# Shaping a minibinder interface against Dam

The site on DNA N-6-adenine-methyltransferase (Dam) posed a problem of mixed chemistry. Its loops and helices placed nonpolar side chains among charged ones, so a binder had to cover greasy surface while compensating any polar groups it took away from water.

Target sequence: MTDQQINLFRSKVSDDWATPKWLYDQLDAEFHFDLDPCPLNPTFDGLKIPWYGNAYVNSPYSKVRGFLAKAHAELRAGRAQTVVFLVFANTDTDWFHTYVYHQAEIRFLKGRIKFVAPGKNNSAMRPSMLVIFRSKIA

Starting binder, 77 residues: MELKVGMMKYKGKYIVWAYDPEEEGEEDYDDAEDEVFDNEKDAKEMMKALKEESKKKKGKKINIKKLYKKLRKILKR

Structure prediction before any mutation:
Amino acid sequence: MTDQQINLFRSKVSDDWATPKWLYDQLDAEFHFDLDPCPLNPTFDGLKIPWYGNAYVNSPYSKVRGFLAKAHAELRAGRAQTVVFLVFANTDTDWFHTYVYHQAEIRFLKGRIKFVAPGKNNSAMRPSMLVIFRSKIA
Amino acid sequence: MELKVGMMKYKGKYIVWAYDPEEEGEEDYDDAEDEVFDNEKDAKEMMKALKEESKKKKGKKINIKKLYKKLRKILKR
């Protein structure tokens, strides 16, 4: 936790929210993630690397459209098998209608997820959904 | 700026990826460049070679596909 605490003080709070551990662990038990293309304090650009296998994505809210487009590209290329997004339930947005609606399994999360701001003992509660893309090739 | 280079392991293979952080990606995000290896030693050799060649071309645009091709011949991979 010490190294993570130092790095958390350097993150943009308004655009970077950590996934609650209980939720990540639950999803990882189901999906067995191979990569996180958008970790906190990344040393790489997740939009510019290949996504092999099962990916978990909790992107900055300002970058959600780009990561959704990337997921479609990686699935088309056959590199990604499953991509699971945790996003706010903003179903009136262009990115939802362009990349999600009728194209993904959606799980609306009951209640408002308590997101933890890096470097603060604060949380933000937001209506959230899981957006799940699966390879259709057996 | 030098190429950004990394590696991941997937299903017993080692995937080396590279990109130029100064280049803007394509709108369709289909510009990822990678090379797959059977063992970690060969993957690490490619990573080292990519980093070294990108230093020689500092300040110039790098064609990553061409660089992989050149380095494959040199490393016999």
């Amino acid at each position: 936790m010490t190294d993570q605490q130092i790095n958390l003080f350097r993150s943009k709070v308004s655009d970077d929210w950590a996934t609650p551990k209980w939720l990540y662990d639950q999803l990882d038990a189901e999906f067995h993630f191979d990569l996180d293309p958008c970790p906190l304090n990344p040393t790489f650009d997740g939009l510019k690397i290949p996504w092999y296998g099962n990916a978990y994505v909790n992107s900055p809210y300002s970058k959600v459209r780009g990561f959704l487009a990337k997921a479609h590209a990686e699935l088309r290329a056959g590199r990604a098998q499953t991509v699971v997004f945790l996003v706010f339930a903003n179903t009136d947005t262009d990115w939802f209608h362009t990349y999600v609606y009728h194209q993904a399994e959606i799980r609306f999360l009951k209640g408002r997820i308590k997101f933890v701001a890096p470097g603060k003992n604060n949380s933000a509660m937001r209506p959230s959904m899981l957006v799940i893309f699966r390879s259709k090739i057996a | 700026m030098e190429l950004k280079v990394g590696m991941m392991k997937y299903k017993g293979k080692y995937i080396v990826w590279a990109y130029d952080p100064e280049e803007e990606g394509e709108e369709d995000y289909d510009d990822a460049e990678d090379e797959v290896f059977d063992n970690e030693k060969d993957a690490k050799e490619m990573m080292k070679a990519l980093k070294e060649e990108s230093k020689k071309k500092k300040g110039k645009k790098i064609n990553i596909k061409k660089l992989y091709k050149k380095l494959r011949k040199i490393l016999k991979r």

Every structure and outcome here reflects how a computational prediction saw the interface, and none was measured in a laboratory. Each variant was made from and compared with the reference, the best design so far, which was initially the starting binder. All substitutions were in the binder.

## Variant 1

The first substitutions were Y10->F, W17->Y and Y29->N. Binder Y10 had rested on Dam's D34, Y52 and G53, W17 on Dam's F44, I49 and P50, and Y29 on Dam's L47, G66, A69 and K70. The combination was predicted to impair binding. F10 kept its partners, but Y17 lost Dam's F44, N29 made no stable contact, and the binder shifted. Reduced packing was the likely cause.

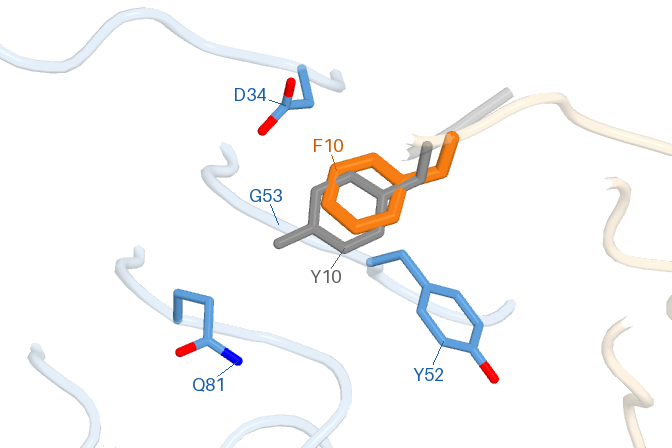
Y10->F beside Dam's D34, Y52 and G53, with the old side chain gray, the new one orange and target residues blue. Each close-up shows one of several predicted models, with close polar atoms joined by dashes; the description keeps to bonds found in a majority of the models.

## Variant 2

This variant combined M8->N, E23->D, Y29->F and A32->G. M8 had touched Dam's Y52, A32 had touched Dam's P50, and the E23 backbone had hydrogen-bonded to Dam's K48. Predicted binding was impaired. The backbone bond survived, but N8 and G32 disengaged and F29 reached only Dam's A69 and K70, suggesting that too little nonpolar surface stayed covered.

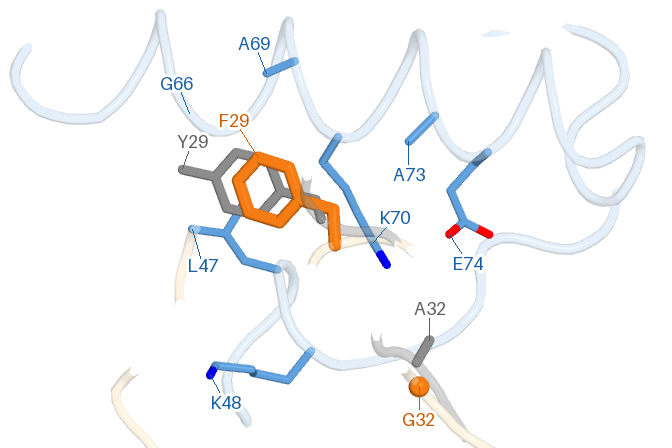
Y29->F and A32->G near Dam's L47, A69 and K70.

## Variant 3

Y10->F and Y29->K accompanied D34->W. The binder's D34, on strand 3, had lain against Dam's P50 and Y52 and hydrogen-bonded to the latter. These substitutions were predicted to impair binding severely. No reliable placement of the binder emerged, so contacts could not explain the result.

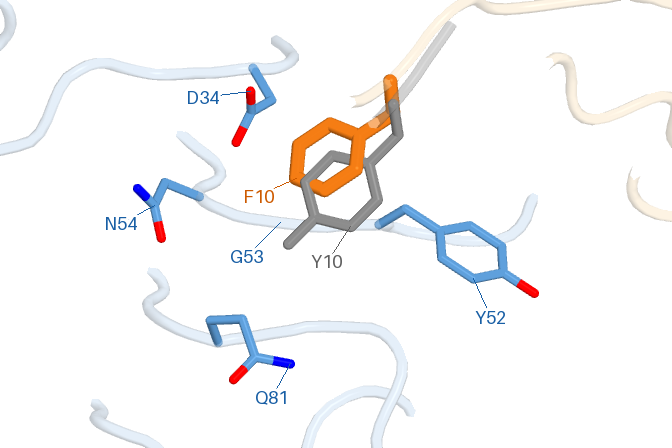
Y10->F near Dam's D34 and Y52, with the variant overlaid on the reference pose.

## Variant 4

Next came K4->Y, I15->T, Y19->L and Y29->I. K4 had hydrogen-bonded to the backbone of Dam's T43, and I15 had touched Dam's Y52. Y19 had lain along Dam's D45, K48 and I49, bonding to the D45 backbone. A large impairment of binding was predicted. The complex was too uncertain to interpret, though leucine lacks tyrosine's hydrogen-bonding hydroxyl.

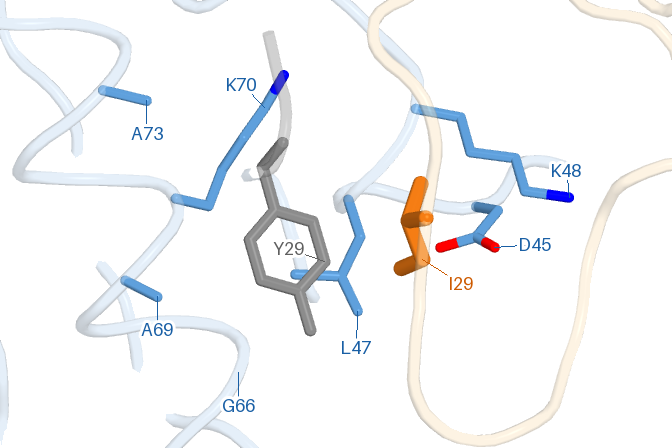
Y29->I near Dam's L47, A69 and K70, overlaid on the reference pose.

## Variant 5

W17->I, E23->Y and A32->Y altered residues that had collectively engaged Dam's F44, K48, I49 and P50. Together they were predicted to impair binding greatly. The binder could not be positioned with confidence, leaving the cause unresolved.

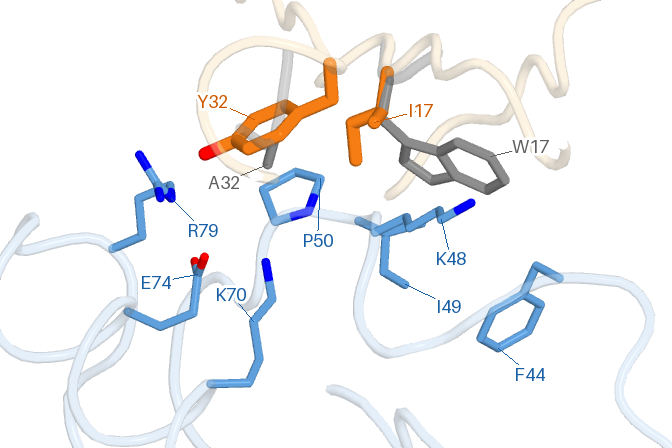
A32->Y and W17->I near Dam's F44, I49 and P50, overlaid on the reference pose.

## Variant 6

Y10->F and Y29->N returned with N63->D, at a loop position that had made no lasting contact. This set was predicted to impair binding. F10 again held its partners while N29 detached. The binder shifted, separating its A32 from Dam's P50 and ending its D34's packing against Dam's Y52. Y29 had probably helped anchor the starting loop.

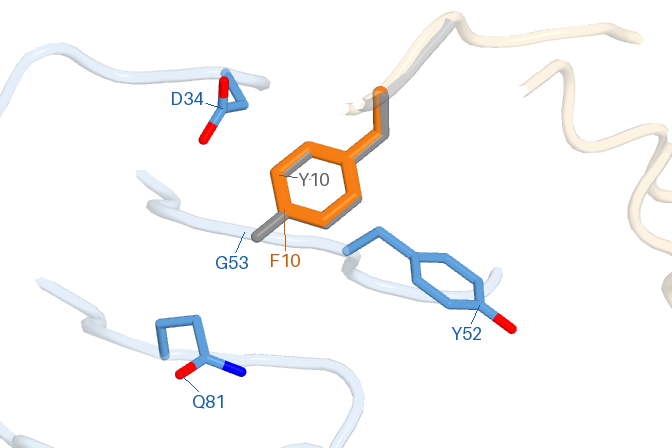
Y10->F against Dam's D34, Y52 and G53.

## Variant 7

M8->Y, Y19->N, Y29->S and A32->I changed residues whose Dam partners included Y52, D45, L47 and P50, respectively. The prediction was impaired binding. Y8 gained hydrogen bonds to the backbone of Dam's P50 and Y52, and I32 packed more broadly. However, N19 held only Dam's K48, S29 merely grazed the surface, and binder K4 lost its bond. The losses apparently outweighed the gains.

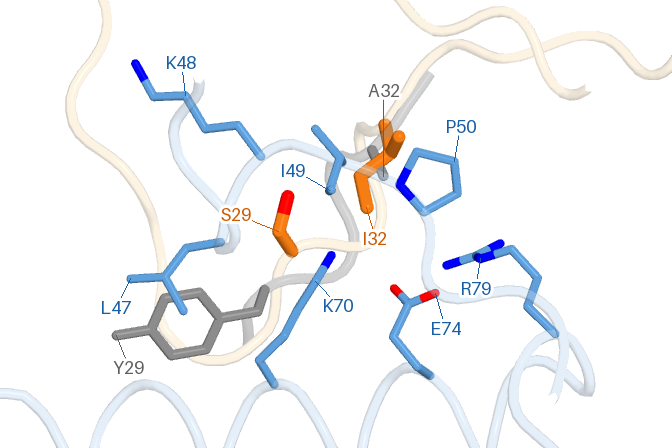
Y29->S and A32->I near Dam's L47, P50 and K70.

## Variant 8

Y10->T and A32->Y, at positions facing Dam's Y52 and P50, joined G25->Q, where glycine had only brushed Dam's K48. They were predicted to impair binding. T10 hydrogen-bonded to Dam's D34, Y32 bonded to Dam's E74 and R79, and Q25 leaned on Dam's K48. These additions may not have repaid the packing lost against Dam's G53, D45 and G66.

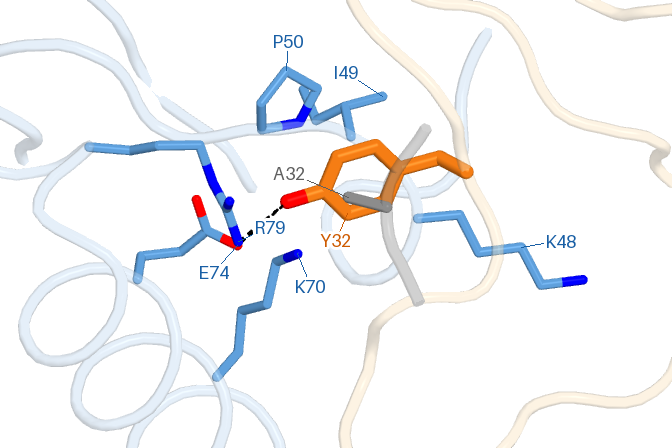
A32->Y among Dam's P50, E74 and R79.

## Variant 9

Y29->N, A32->P and D34->H replaced the loop tyrosine spanning Dam's L47 and K70 and two neighbors of Dam's P50. This combination was predicted to improve binding and became the reference. N29 touched Dam's L47 and bonded through its backbone to Dam's K70. P32 fitted against Dam's I49, P50 and R79, while H34 preserved the aspartate's contacts. Binder M8, G25 and D30 also gained contacts.

Proline restricts backbone motion and may have organized the loop, which would explain why N29 engaged here but not in variants 1 and 6. No substitution was tested alone, however.

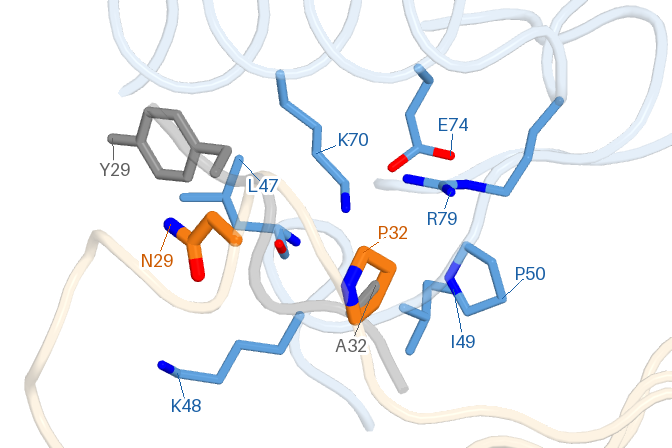
Y29->N and A32->P beside Dam's L47, P50, K70 and R79.

## Variant 10

The new reference received M1->E, Y10->F, Y19->V and H34->D. M1 had lacked a stable partner, Y10 and H34 had touched Dam's Y52, and Y19 had bonded to Dam's D45. Predicted binding was severely impaired, with no dependable arrangement of the complex. Losing Y19 was a plausible but unisolated cause.

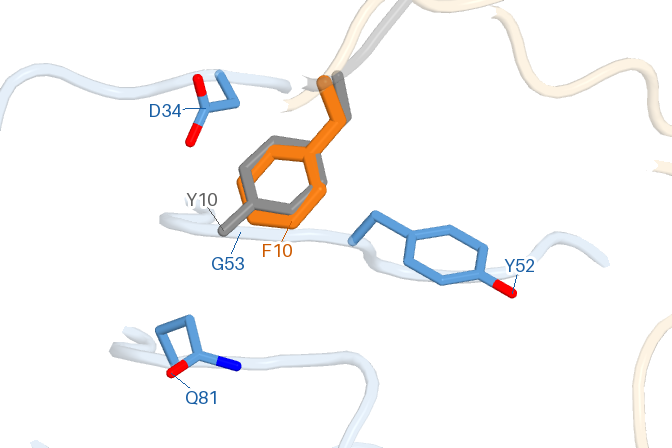
Y10->F near Dam's D34, Y52 and G53.

## Variant 11

G25->V, D30->L and E31's introduction by D31->E all lay in the binder's loop. The G25 backbone had bonded to Dam's K48, D30 had engaged Dam's A73 and R79, and D31 had scarcely reached that arginine. Improved binding was predicted, and all three were carried forward.

V25 covered Dam's L47 and K48. L30 settled against Dam's helical A69, K70 and A73, with a backbone bond to K70, and E31 formed a salt bridge with Dam's R79. Binder N29 let go, but binder E27 paired with Dam's R65 and the D20 backbone bonded to Dam's K48. Nonpolar side chains probably suited these hydrocarbon surfaces, which include the lysine stems, while glutamate offered extra reach.

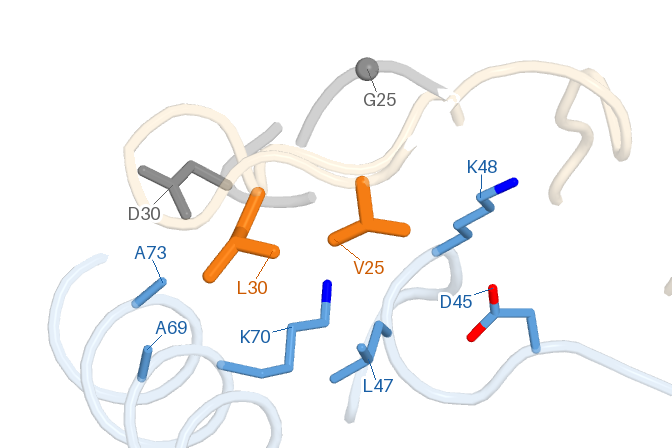
D30->L and G25->V against Dam's L47, K48, A69, K70 and A73.

## Variant 12

K9->Q, L30->I and E31->Y changed a marginal neighbor of Dam's Q5, the leucine on Dam's helix and the partner of Dam's R79. They were predicted to impair binding. I30 lost the helix, Y31 could not make the salt bridge, and binder E27 lost a hydrogen bond to Dam's Y99. Isoleucine branches closer to the backbone than leucine and may have fitted less well.

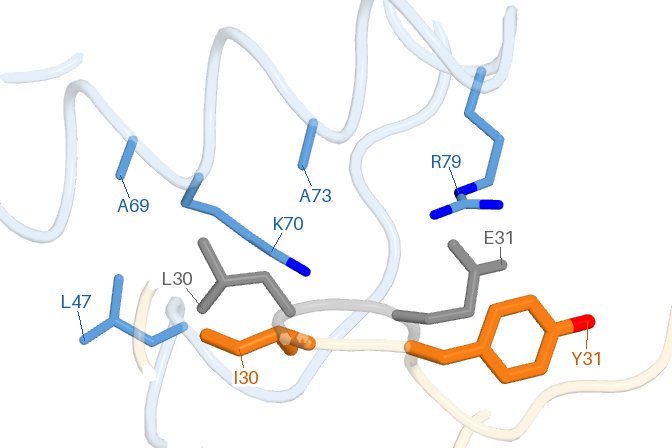
L30->I and E31->Y near Dam's K70, A73 and R79.

## Variant 13

Y10->F and W17->Y, facing Dam's Y52 and its F44, I49 and P50 patch, came with K57->N and Y68->F, at helical positions without stable target contacts. The set was predicted to improve binding and became the reference. F10 kept its partners, Y17 lost Dam's F44, and N57 and F68 stayed unengaged, so contacts did not explain the gain. The first two substitutions had also appeared in variant 1, where different companions brought the opposite outcome.

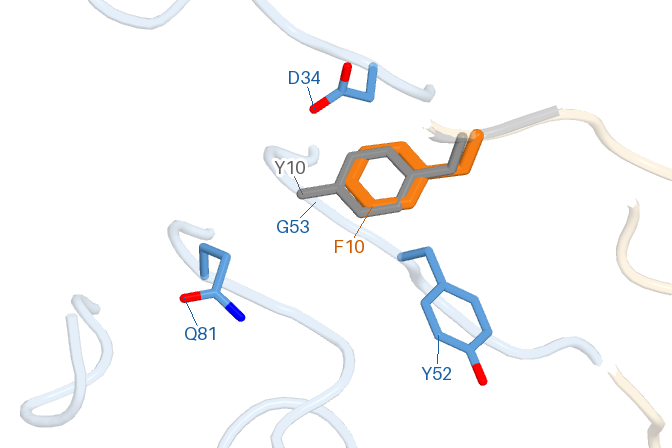
Y10->F alongside Dam's D34, Y52 and G53.

## Variant 14

Y19->F, E23->D and E31->V altered the partners of Dam's D45, K48 and R79, respectively. A large impairment of binding was predicted, and no trustworthy pose remained. Removing both the tyrosine hydroxyl and the salt-bridging charge was a likely cause, since D23 had kept its backbone bond in variant 2.

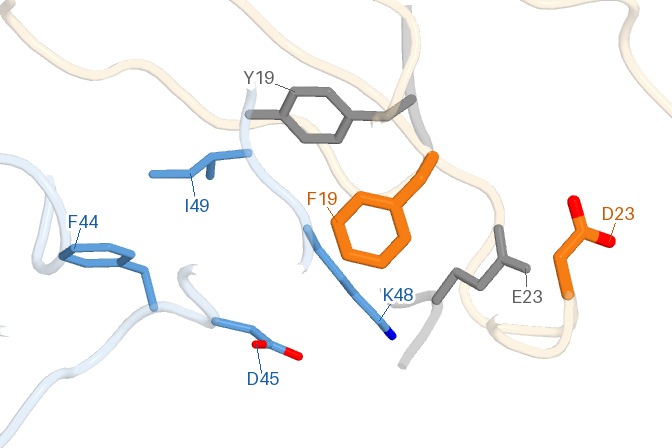
Y19->F and E23->D near Dam's D45, K48 and I49.

## Variant 15

Y19->W and E31->D revisited the partners of Dam's D45 and R79, alongside E27->K, where glutamate had engaged Dam's R65, A69 and Y99. These were predicted to impair binding sharply. W19 retained only Dam's K48, and K27 disengaged, perhaps repelled by Dam's R65. D31 kept the salt bridge but sat near the like charge of Dam's E74.

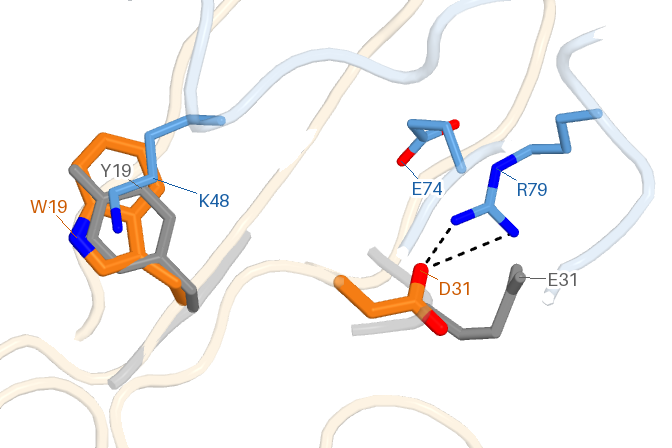
Y19->W and E31->D near Dam's K48, E74 and R79, with the reference overlaid on the new pose.

## Variant 16

E22->R, E27->V and E31->Y replaced one glutamate that had skimmed Dam's K48 and two that had paired with Dam's arginines. Binding was predicted to be impaired. V27 touched Dam's A69 and K70, but binder L30 lost those partners and both salt bridges vanished. The new packing seemed a poor exchange.

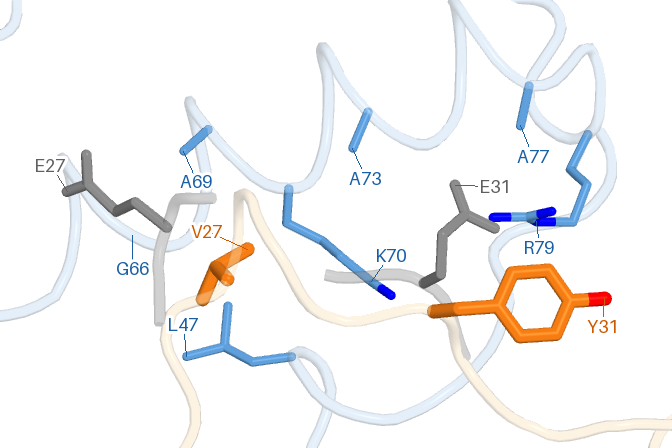
E27->V and E31->Y near Dam's A69, K70 and R79.

## Variant 17

F10->L and I15->L changed neighbors of Dam's Y52, while V25->M and P32->Q changed residues lying along Dam's L47 to P50. The substitutions were predicted to impair binding greatly. Q32 hydrogen-bonded to Dam's K70 and L15 reached Dam's P50, but binder M8 and Y17 lost that proline. L10 and M25 also covered less, suggesting a widely disturbed fit.

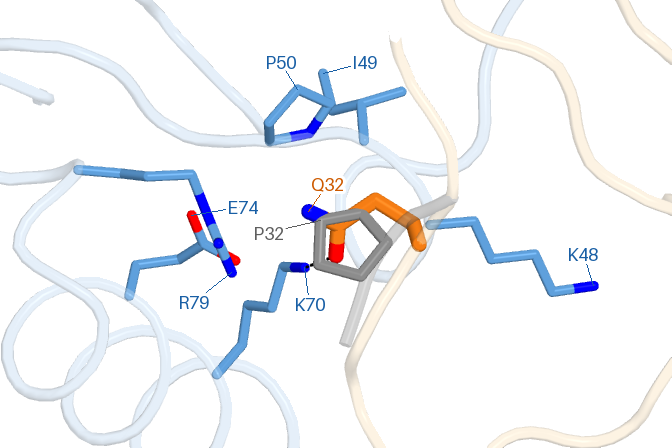
P32->Q among Dam's I49, P50, K70 and R79.

## Variant 18

F10->L, E27->D and E31->G altered the ring over Dam's D34, Y52 and G53 and the partners of Dam's R65 and R79. Predicted binding was severely impaired. L10 lost Dam's G53, both salt bridges disappeared, and binder Y19, L30 and P32 each lost some packing. D27 kept the negative charge but was probably too short to use it.

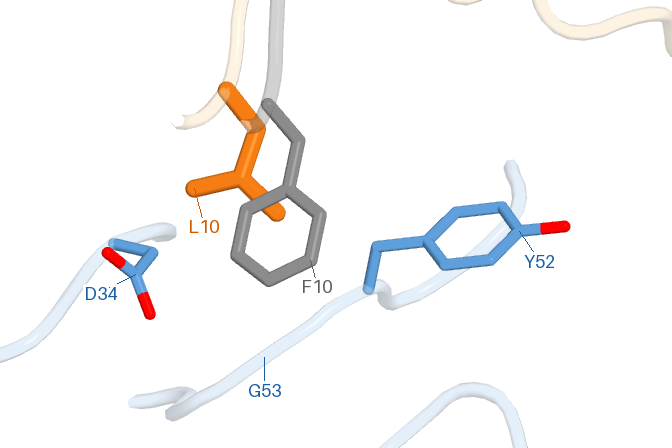
F10->L beside Dam's D34, Y52 and G53.

## What Dam wants from a binder

Variant 13 was the best design, with predicted binding greatly improved over the start. It carried Y10->F, W17->Y, G25->V, Y29->N, D30->L, D31->E, A32->P, D34->H, K57->N and Y68->F.

Final sequence: MELKVGMMKFKGKYIVYAYDPEEEVEEDNLEPEHEVFDNEKDAKEMMKALKEESKKNKGKKINIKKLFKKLRKILKR

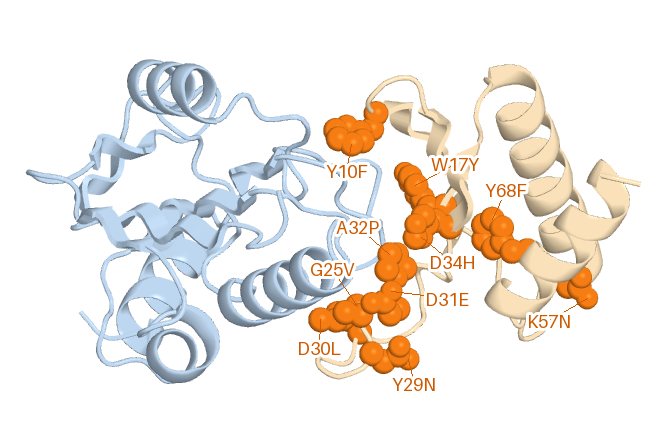
The final complex, with Dam pale blue, the binder pale orange and side chains differing from the start as orange spheres.

The predictions favored a largely nonpolar and aromatic face over Dam's I49, P50 and Y52, supplied by binder M8, F10, I15, Y17, P32 and H34. They favored tyrosine at binder position 19, able both to pack and to bond to the backbone of Dam's D45. In the binder's loop, they favored backbone hydrogen bonds to Dam's K48, valine at 25, leucine at 30 against Dam's helix, and glutamates at 27 and 31 to reach Dam's R65 and R79.

Because substitutions came in groups, these preferences remained inferences. With that caution, the predictions argued against replacing binder Y19, removing the ring at position 10, or shortening, neutralizing or reversing the salt-bridging glutamates. They also disfavored buying new hydrogen bonds at the cost of established packing.